The starting design was a 112-residue nanobody, and it had no clear place to sit: the modelling could not settle on how it met its target. That target was a Nocardia protein containing an MmyB-like transcription regulator ligand binding domain, and the sequence used may cover just one domain.

Target sequence: MPHTAMVSQSGLRVPTTRSIGEEPRGAELSVLQGFPYPAAYRTPATCDVVATNTAFAEMFPGLEPGTNLLTWMLLDPMARCVLVEWEVEAQLLVQRFRKSVPQAESGRIEEILTLCRRAPDWDRLWGEEIRVPDTAQRLLLVRDAETGLERAMYAHTFGFEAPPRPWLLYTLVPAT

Starting nanobody: EVQLVESGGGLVQAGGSLRLSCVASGILVSKHVMAWYRQPPGNERDWVATIFRVKTDYADSVKGRFTVSRDNAKNTLYLQMNSLEPEDTATYYCWDATKRIWGQGTLVTVSS

Predicted complex (target, then binder):
């Protein structure tokens, strides 16, 4: 009973604090829900998922509001299935997160890392070797979890200038 | 309407074997990411194995001893557990990762 409707190991659940950021309201939710591509609001440094549209939720099962991208990447079995080049994406995300540690003063980074250390791949991904450097524009290869069809996507992020918001709009646009 | 029902748990001596079954309805196990988890007494639920299409993955602690498989005609997921150790004592859960639905669990107790 206590495990009904719960995601996998607690590593996929971001701690229950309300500090993920302020929830979008009104027009901000309308922008997201009406966006023509898979889209989410996420925090910039900690990569916490704040809100998603339907297309994003379908593309990335388990990457729901209140969850975290790094913990999902490393601990949710769905990540390996929907990311065709999971190893590359996981490596790049771990590298980004490592770079963010010195700038983050909150306990949020430490909470995320504590959960990620439970991942089977943690030592390998966090280790001394870095496989692939970032590029200005990369193709993200995504596999549909139900059909198996693969699609190439470009990722884009947009900030909120007015009013400023503590989260970014992250979206995936088909390469073709 | 989606249901996952585990069975096959029980008491077994260390070194023994058990096969767990998870019968699914409302989904096709052949088309979803399916997994086994276990929850040792007083502990959190731990990932054990995942199967998606022809790919399988295992936690290091069970690799070589446990095998996940499925029978598409019976819409059933299996976990074959060999060389069982007392540390394998747990409630085992079937999980549909695609729909994010858990089964009720089946208890496995490994005695020394």
């Amino acid at each position: 009973m206590p495990h009904t409707a719960m995601v996998s190991q607690s590593g996929l659940r971001v701690p229950t604090t309300r500090s993920i950021g302020e929830e979008p309201r009104g027009a901000e939710l309308s922008v997201l829900q009406g966006f023509p591509y898979p889209a989410a609001y996420r925090t910039p440094a900690t990569c916490d998922v704040v809100a998603t549209n339907t297309a994003f939720a379908e593309m990335f099962p388990g990457l729901e509001p209140g969850t975290n991208l790094l913990t999902w990447m490393l601990l949710d079995p769905m990540a390996r299935c929907v990311l065709v080049e999971w190893e590359v994406e996981a490596q790049l995300l771990v590298q980004r997160f490592r770079k963010s540690v010195p700038q983050a003063e909150s306990g949020r980074i430490e909470e995320i890392l504590t959960l990620c250390r439970r991942a089977p791949d943690w030592d390998r991904l966090w280790g001394e070797e870095i496989r692939v450097p970032d590029t200005a524009q990369r193709l993200l290869l995504v596999r549909d979890a139900e059909t198996g069809l693969e699609r190439a996507m470009y990722a884009h992020t947009f900030g909120f200038e007015a009013p400023p918001r503590p989260w970014l709009l992250y979206t995936l646009v088909p390469a073709t | 309407e989606v249901q996952l029902v585990e069975s096959g748990g029980g008491l077994v001596q260390a070194g023994g074997s058990l096969r767990l079954s998870c019968v699914a309805s409302g989904i096709l196990v052949s088309k979803h990411v399916m997994a086994w988890y276990r929850q040792p007494p007083g502990n959190e639920r731990d990932w054990v194995a995942t199967i998606f299409r022809v790919k399988t993955d295992y936690a290091d602690s069970v690799k070589g001893r446990f095998t996940v498989s499925r029978d598409n005609a019976k819409n059933t997921l299996y976990l074959q557990m060999n060389s069982l150790e007392p540390e394998d004592t747990a409630t085992y859960y079937c999980w549909d990762a695609t729909k994010r639905i858990w089964g009720q669990g089946t208890l496995v107790t490994v005695s020394s």

Every structure here, and every gain, loss or tie in binding, is a computational estimate rather than a measurement. Residues are numbered sequentially along each chain, not by an antibody scheme. Each variant was made from, and compared with, the best design up to that point, called the parent sequence.

## Variant 1: H32N/F52N

The H32N/F52N variant was predicted to be a weaker binder than the parent sequence. It replaced rings in CDR1 and CDR2 with small polar amides. Neither design had a reliable placement on the target, so contacts could not explain the drop. Both changes were discarded.

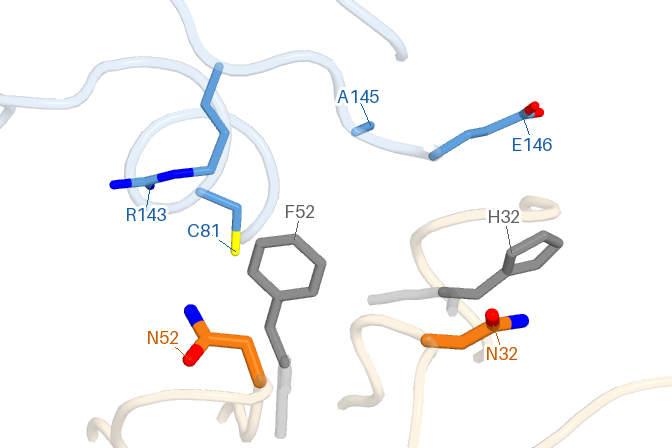
F52N and H32N near the target's C81, R143, A145 and E146, with old side chains in gray, new ones in orange and target residues in blue. The close-ups each come from a single predicted structure, whose polar contacts are dashed; only those that persist from model to model count as bonds in the text.

## Variant 2: R53S/R100Q

Under R53S/R100Q, predicted affinity went down. This pair removed a positive charge from CDR2 and another from CDR3. The placement was still uncertain, and the loss could not be pinned on either change. The starting design remained the parent sequence.

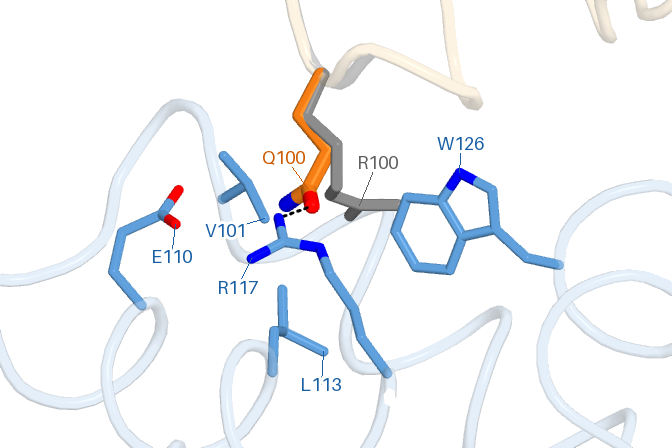
R100Q near the target's V101, E110, L113, R117 and W126, with the old binder laid onto the new pose.

## Variant 3: R53L/V54D

R53L/V54D improved predicted binding and became the parent sequence. The nanobody now had a definite position, yet these CDR2 residues hardly took part: L53 only grazed the target's G148, and D54 made no lasting contact.

Together the changes made the loop less positive, which may have helped near the target's R143. The direct contacts explained little, however, and neither change was tested alone.

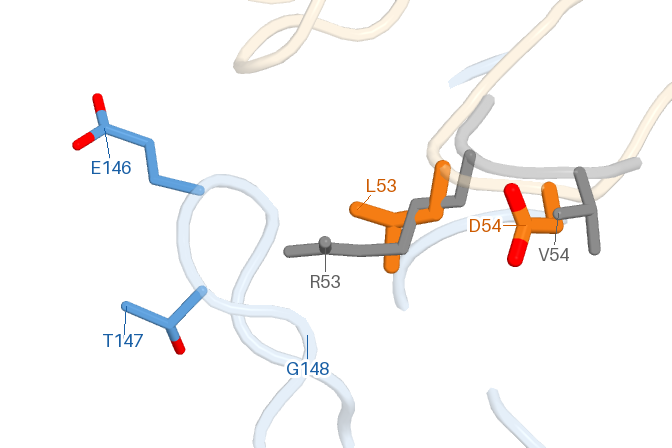
R53L and V54D with the target's E146, T147 and G148.

## Variant 4: F52H

With F52H, the nanobody was expected to bind about as strongly as before. In CDR2, F52 had rested against the target's C81, R143 and A145, bridging a helix and a neighboring strand and loop. Histidine kept C81 and A145 and hydrogen-bonded to the A145 backbone, but lost touch with R143. The salt bridge from the binder's D57 to the target's R80 also disappeared.

A smaller, more polar ring seemed able to do the job, with gains and losses roughly cancelling. F52 stayed.

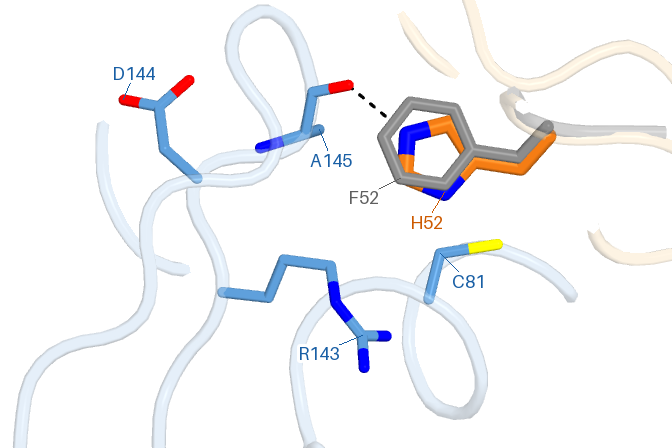
F52H with the target's C81, R143, D144 and A145.

## Variant 5: F52M/A97P

For F52M/A97P, the prediction was much weaker binding, and the pair was dropped. The model could no longer place the nanobody with confidence. Methionine exchanged the flat ring at 52 for a flexible chain, while proline constrained the CDR3 backbone where A97 had brushed the target's P77 and M78. Either could have been responsible.

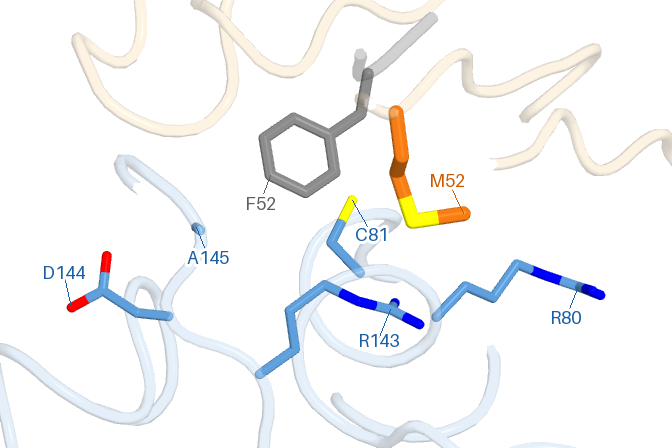
F52M with the target's R80, C81, R143, D144 and A145.

## Variant 6: W95F

The W95F variant was a stronger predicted binder than the parent sequence and replaced it. At the base of CDR3, tryptophan and phenylalanine both lay against the target's P77, so the contacts did not account for the gain. Aromatic rings pair well with proline, and the smaller one may simply have fitted more comfortably.

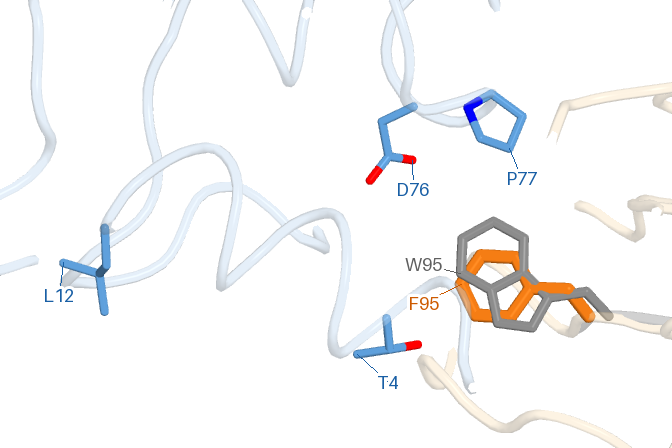
W95F with the target's T4, L12, D76 and P77.

## Variant 7: A97W

Under A97W, computed affinity fell sharply. The binder's A97 had made only light contact with the target's P61, P77 and M78, and with tryptophan there, no dependable binding position remained. Light contact need not mean spare room: this CDR3 site was probably too tight for a large double ring. Alanine was kept.

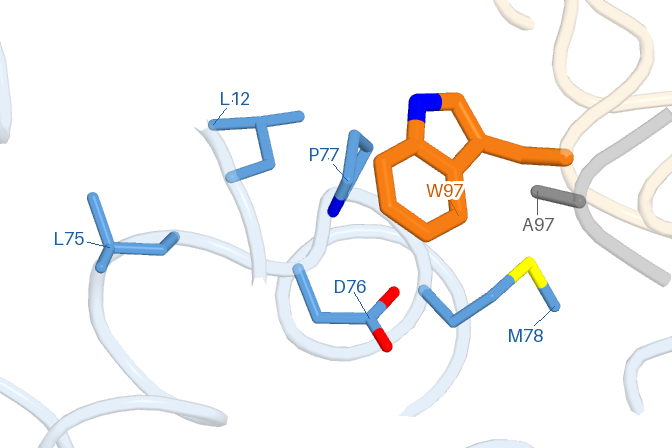
A97W with the target's L12, L75, D76, P77 and M78.

## Variant 8: T50E

T50E severely impaired predicted binding and was rejected. T50, in CDR2, had sat against the target's P77, whereas the glutamate variant had no well-defined placement. A likely reason is that glutamate is both longer and charged, and a proline surface offers nothing to offset the cost of burying a carboxylate.

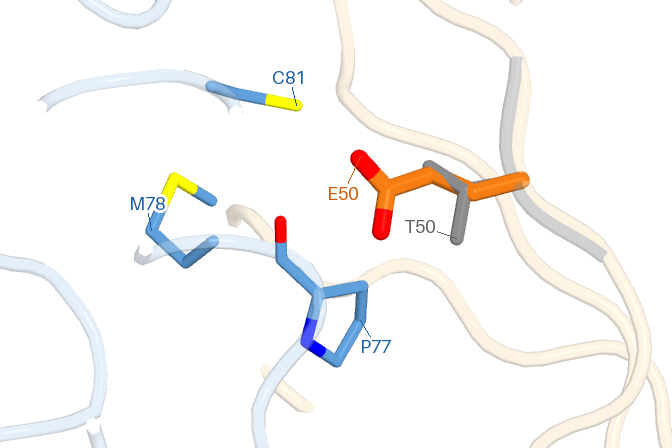
T50E near the target's P77, M78 and C81, with the variant laid onto the earlier design's pose.

## Variant 9: T50W/F52L

With T50W/F52L, the nanobody was expected to bind far less strongly, and its position again became uncertain. Tryptophan added bulk where T50 had met the target's P77, and leucine removed the ring that had covered the target's C81, R143 and A145. Both new residues are hydrophobic, which suggests that shape mattered here, though their effects could not be separated. Neither was kept.

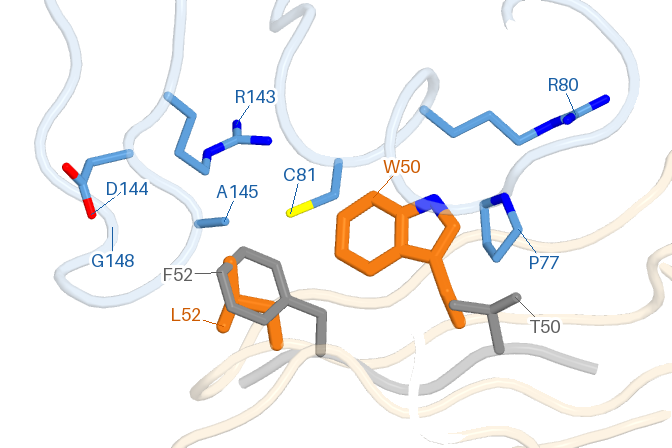
F52L and T50W with the target's P77, R80, C81, R143, D144, A145 and G148.

## Variant 10: R100Y

For R100Y, the computed verdict was much worse. In CDR3, R100 had lain along the target's P61 and G62 and formed a salt bridge with its D76. Tyrosine offers a broad surface but no positive charge, and the variant lacked a convincing placement. The charge pair was plausibly an anchor for the interface, and arginine stayed.

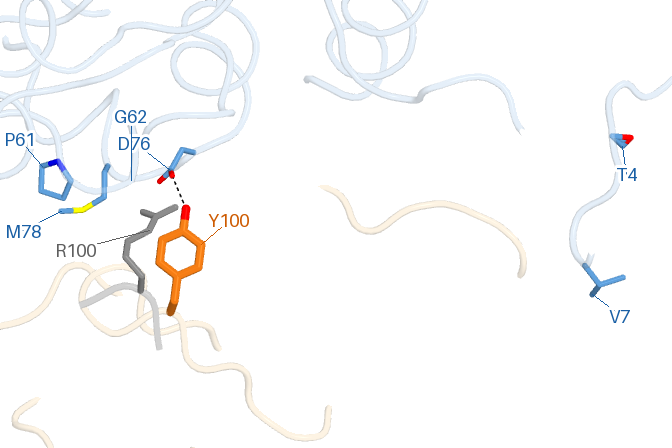
R100Y with the target's T4, V7, P61, G62, D76 and M78.

## Variant 11: T98Y

The T98Y variant was about level with the parent sequence in predicted binding. T98, in CDR3, had skimmed the target's P61, M78, A145 and E146. Tyrosine pressed against all of them and hydrogen-bonded to E146. Elsewhere, the binder's A97 settled against the target's M78, and its K55 was no longer close to the like-charged target R143.

Against that, the binder's F52 lost its contact with A145. The fuller interface brought no clear predicted benefit, perhaps because tyrosine gained ground at the expense of F52. T98 was retained.

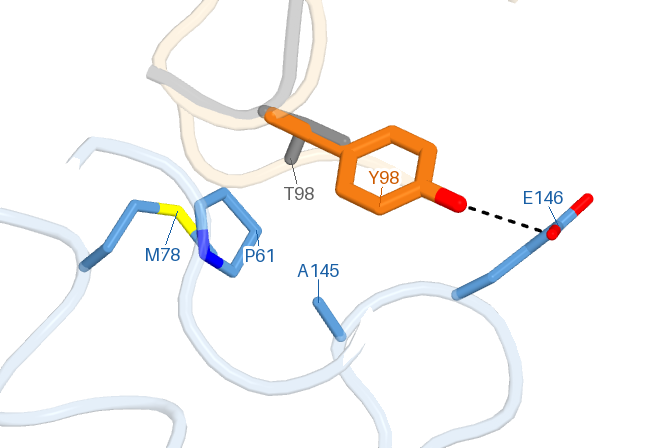
T98Y with the target's P61, M78, A145 and E146.

## Variant 12: K31H/K55M

Under K31H/K55M, predicted affinity went up, and both changes entered the parent sequence. In CDR1, histidine at 31 only brushed the target's A145 and E146, just as lysine had.

The visible difference was in CDR2, where K55 had held a positive charge near the target's R143. Methionine, similarly long but neutral, lay against that arginine instead, apparently turning repulsion into useful packing. The binder's F52 also gained contact with the target's G148.

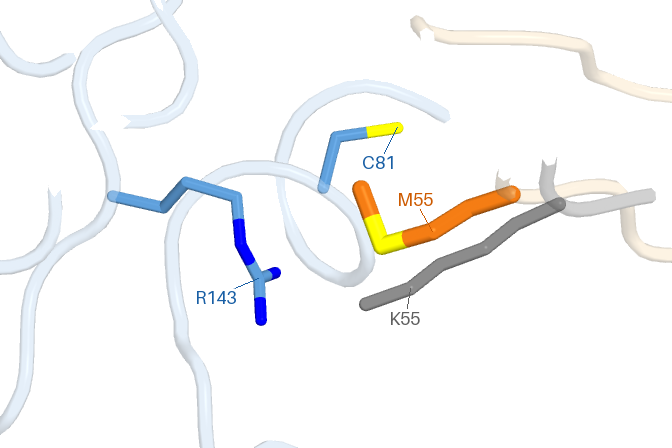
K55M with the target's C81 and R143.

## Variant 13: F52S

F52S greatly weakened predicted binding. By now the binder's F52 spanned the target's C81, R143, A145, E146 and G148. Serine is far too small to cover that patch, and the model lost any firm placement. Set beside the tolerated histidine, this suggested that the site depended on a ring's bulk and flat face. F52 remained.

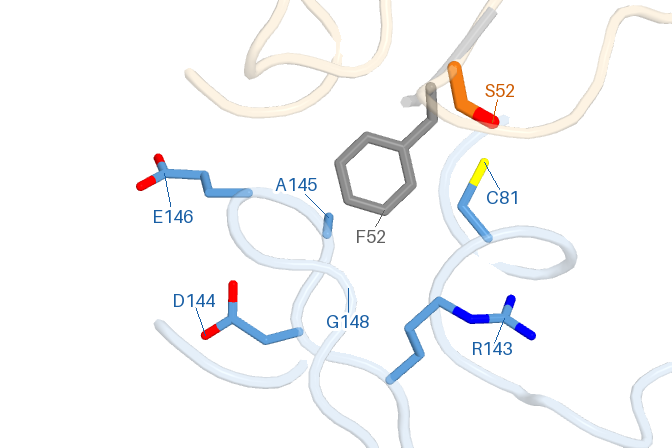
F52S with the target's C81, R143, D144, A145, E146 and G148.

## Variant 14: F52Y/R100H

With F52Y/R100H, binding was expected to be far weaker, and the pair was set aside. No trustworthy placement emerged. Histidine is short and mostly neutral, a poor substitute in R100's salt bridge to the target's D76. Tyrosine kept the ring at 52, but its hydroxyl may have crowded the patch around the target's C81 and R143. Because losing R100 had already proved costly, this variant said little about tyrosine itself.

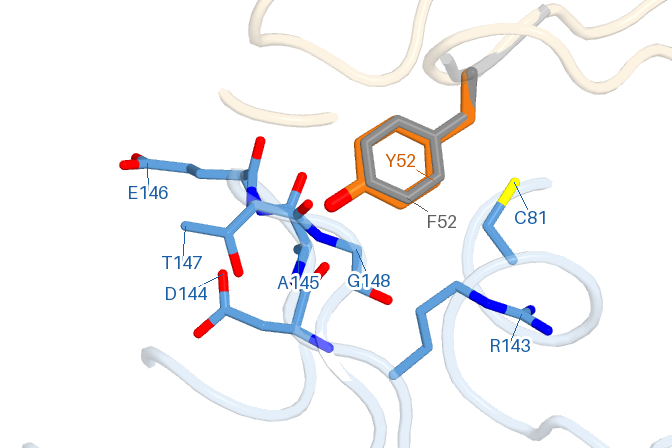
F52Y near the target's C81 and R143 through G148, with the variant laid onto the earlier design's pose.

## Variant 15: H31K

For H31K, the prediction was essentially no difference. Either residue made only glancing contact with the target's A145 and E146. This reversal left K55M as the sole change from variant 6, so it pointed to methionine as the source of the gain in variant 12. H31 stayed in the parent sequence.

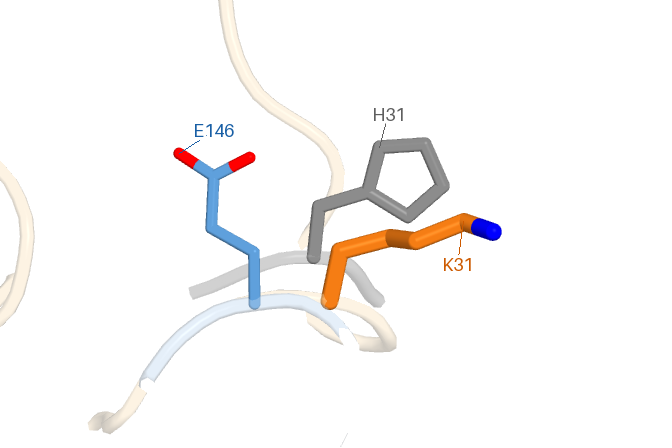
H31K with the target's E146.

## Variant 16: V33A

The V33A variant was predicted to bind more strongly than the parent sequence and was adopted. In CDR1, valine had contacted the target's M78 and C81, while alanine reached only M78. The binder's F52 also lost contact with the target's G148.

In return, the binder's framework residue W47 met the target's P77, its A97 closed against M78, and its T98 hydrogen-bonded to the A145 backbone. Trimming the side chain probably let the surrounding residues seat better.

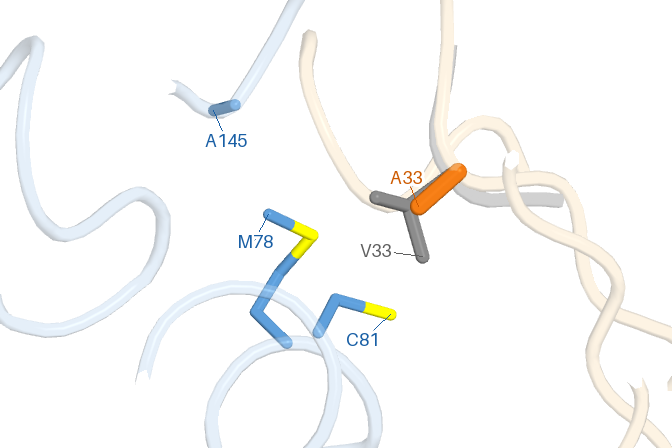
V33A with the target's M78, C81 and A145.

## The resulting design

Variant 16 was the best design overall, carrying K31H/V33A/R53L/V54D/K55M/W95F. It was predicted to bind far better than the start, with a confidently modelled interface.

Final sequence: EVQLVESGGGLVQAGGSLRLSCVASGILVSHHAMAWYRQPPGNERDWVATIFLDMTDYADSVKGRFTVSRDNAKNTLYLQMNSLEPEDTATYYCFDATKRIWGQGTLVTVSS

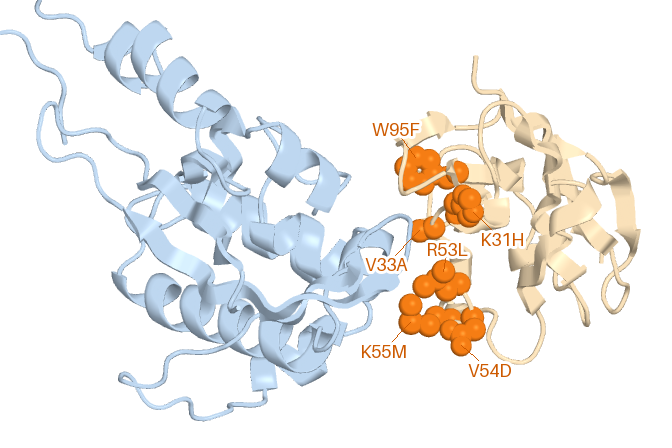
The whole final complex, with the target in pale blue, the binder in pale orange and side chains that differ from the start as orange spheres.

## What this target wants

The predictions favor a close, mostly nonpolar fit around the target's helical P77, M78 and C81. On the binder, that means alanine at 33 and 97 against M78, and a compact T50 beside W47 against P77. Phenylalanine is preferred to tryptophan at 95.

Toward the target's R143 and A145, they favor a ring at binder position 52, either phenylalanine or histidine, and a neutral methionine at 55. L53 and D54 helped as a pair, for reasons that remain unclear. Positions 31 and 98 tolerated the alternatives tried.

Charges belong where they have partners. The best supported is the binder's R100 with the target's D76. The final model also paired binder D57 with target R80, binder K99 with target E146 and binder framework E44 with target R118, though those positions were never varied.

The predictions argue against bulk at 97, a long charged residue at 50, a tiny one at 52, a positive charge facing R143, and giving up the arginine at 100.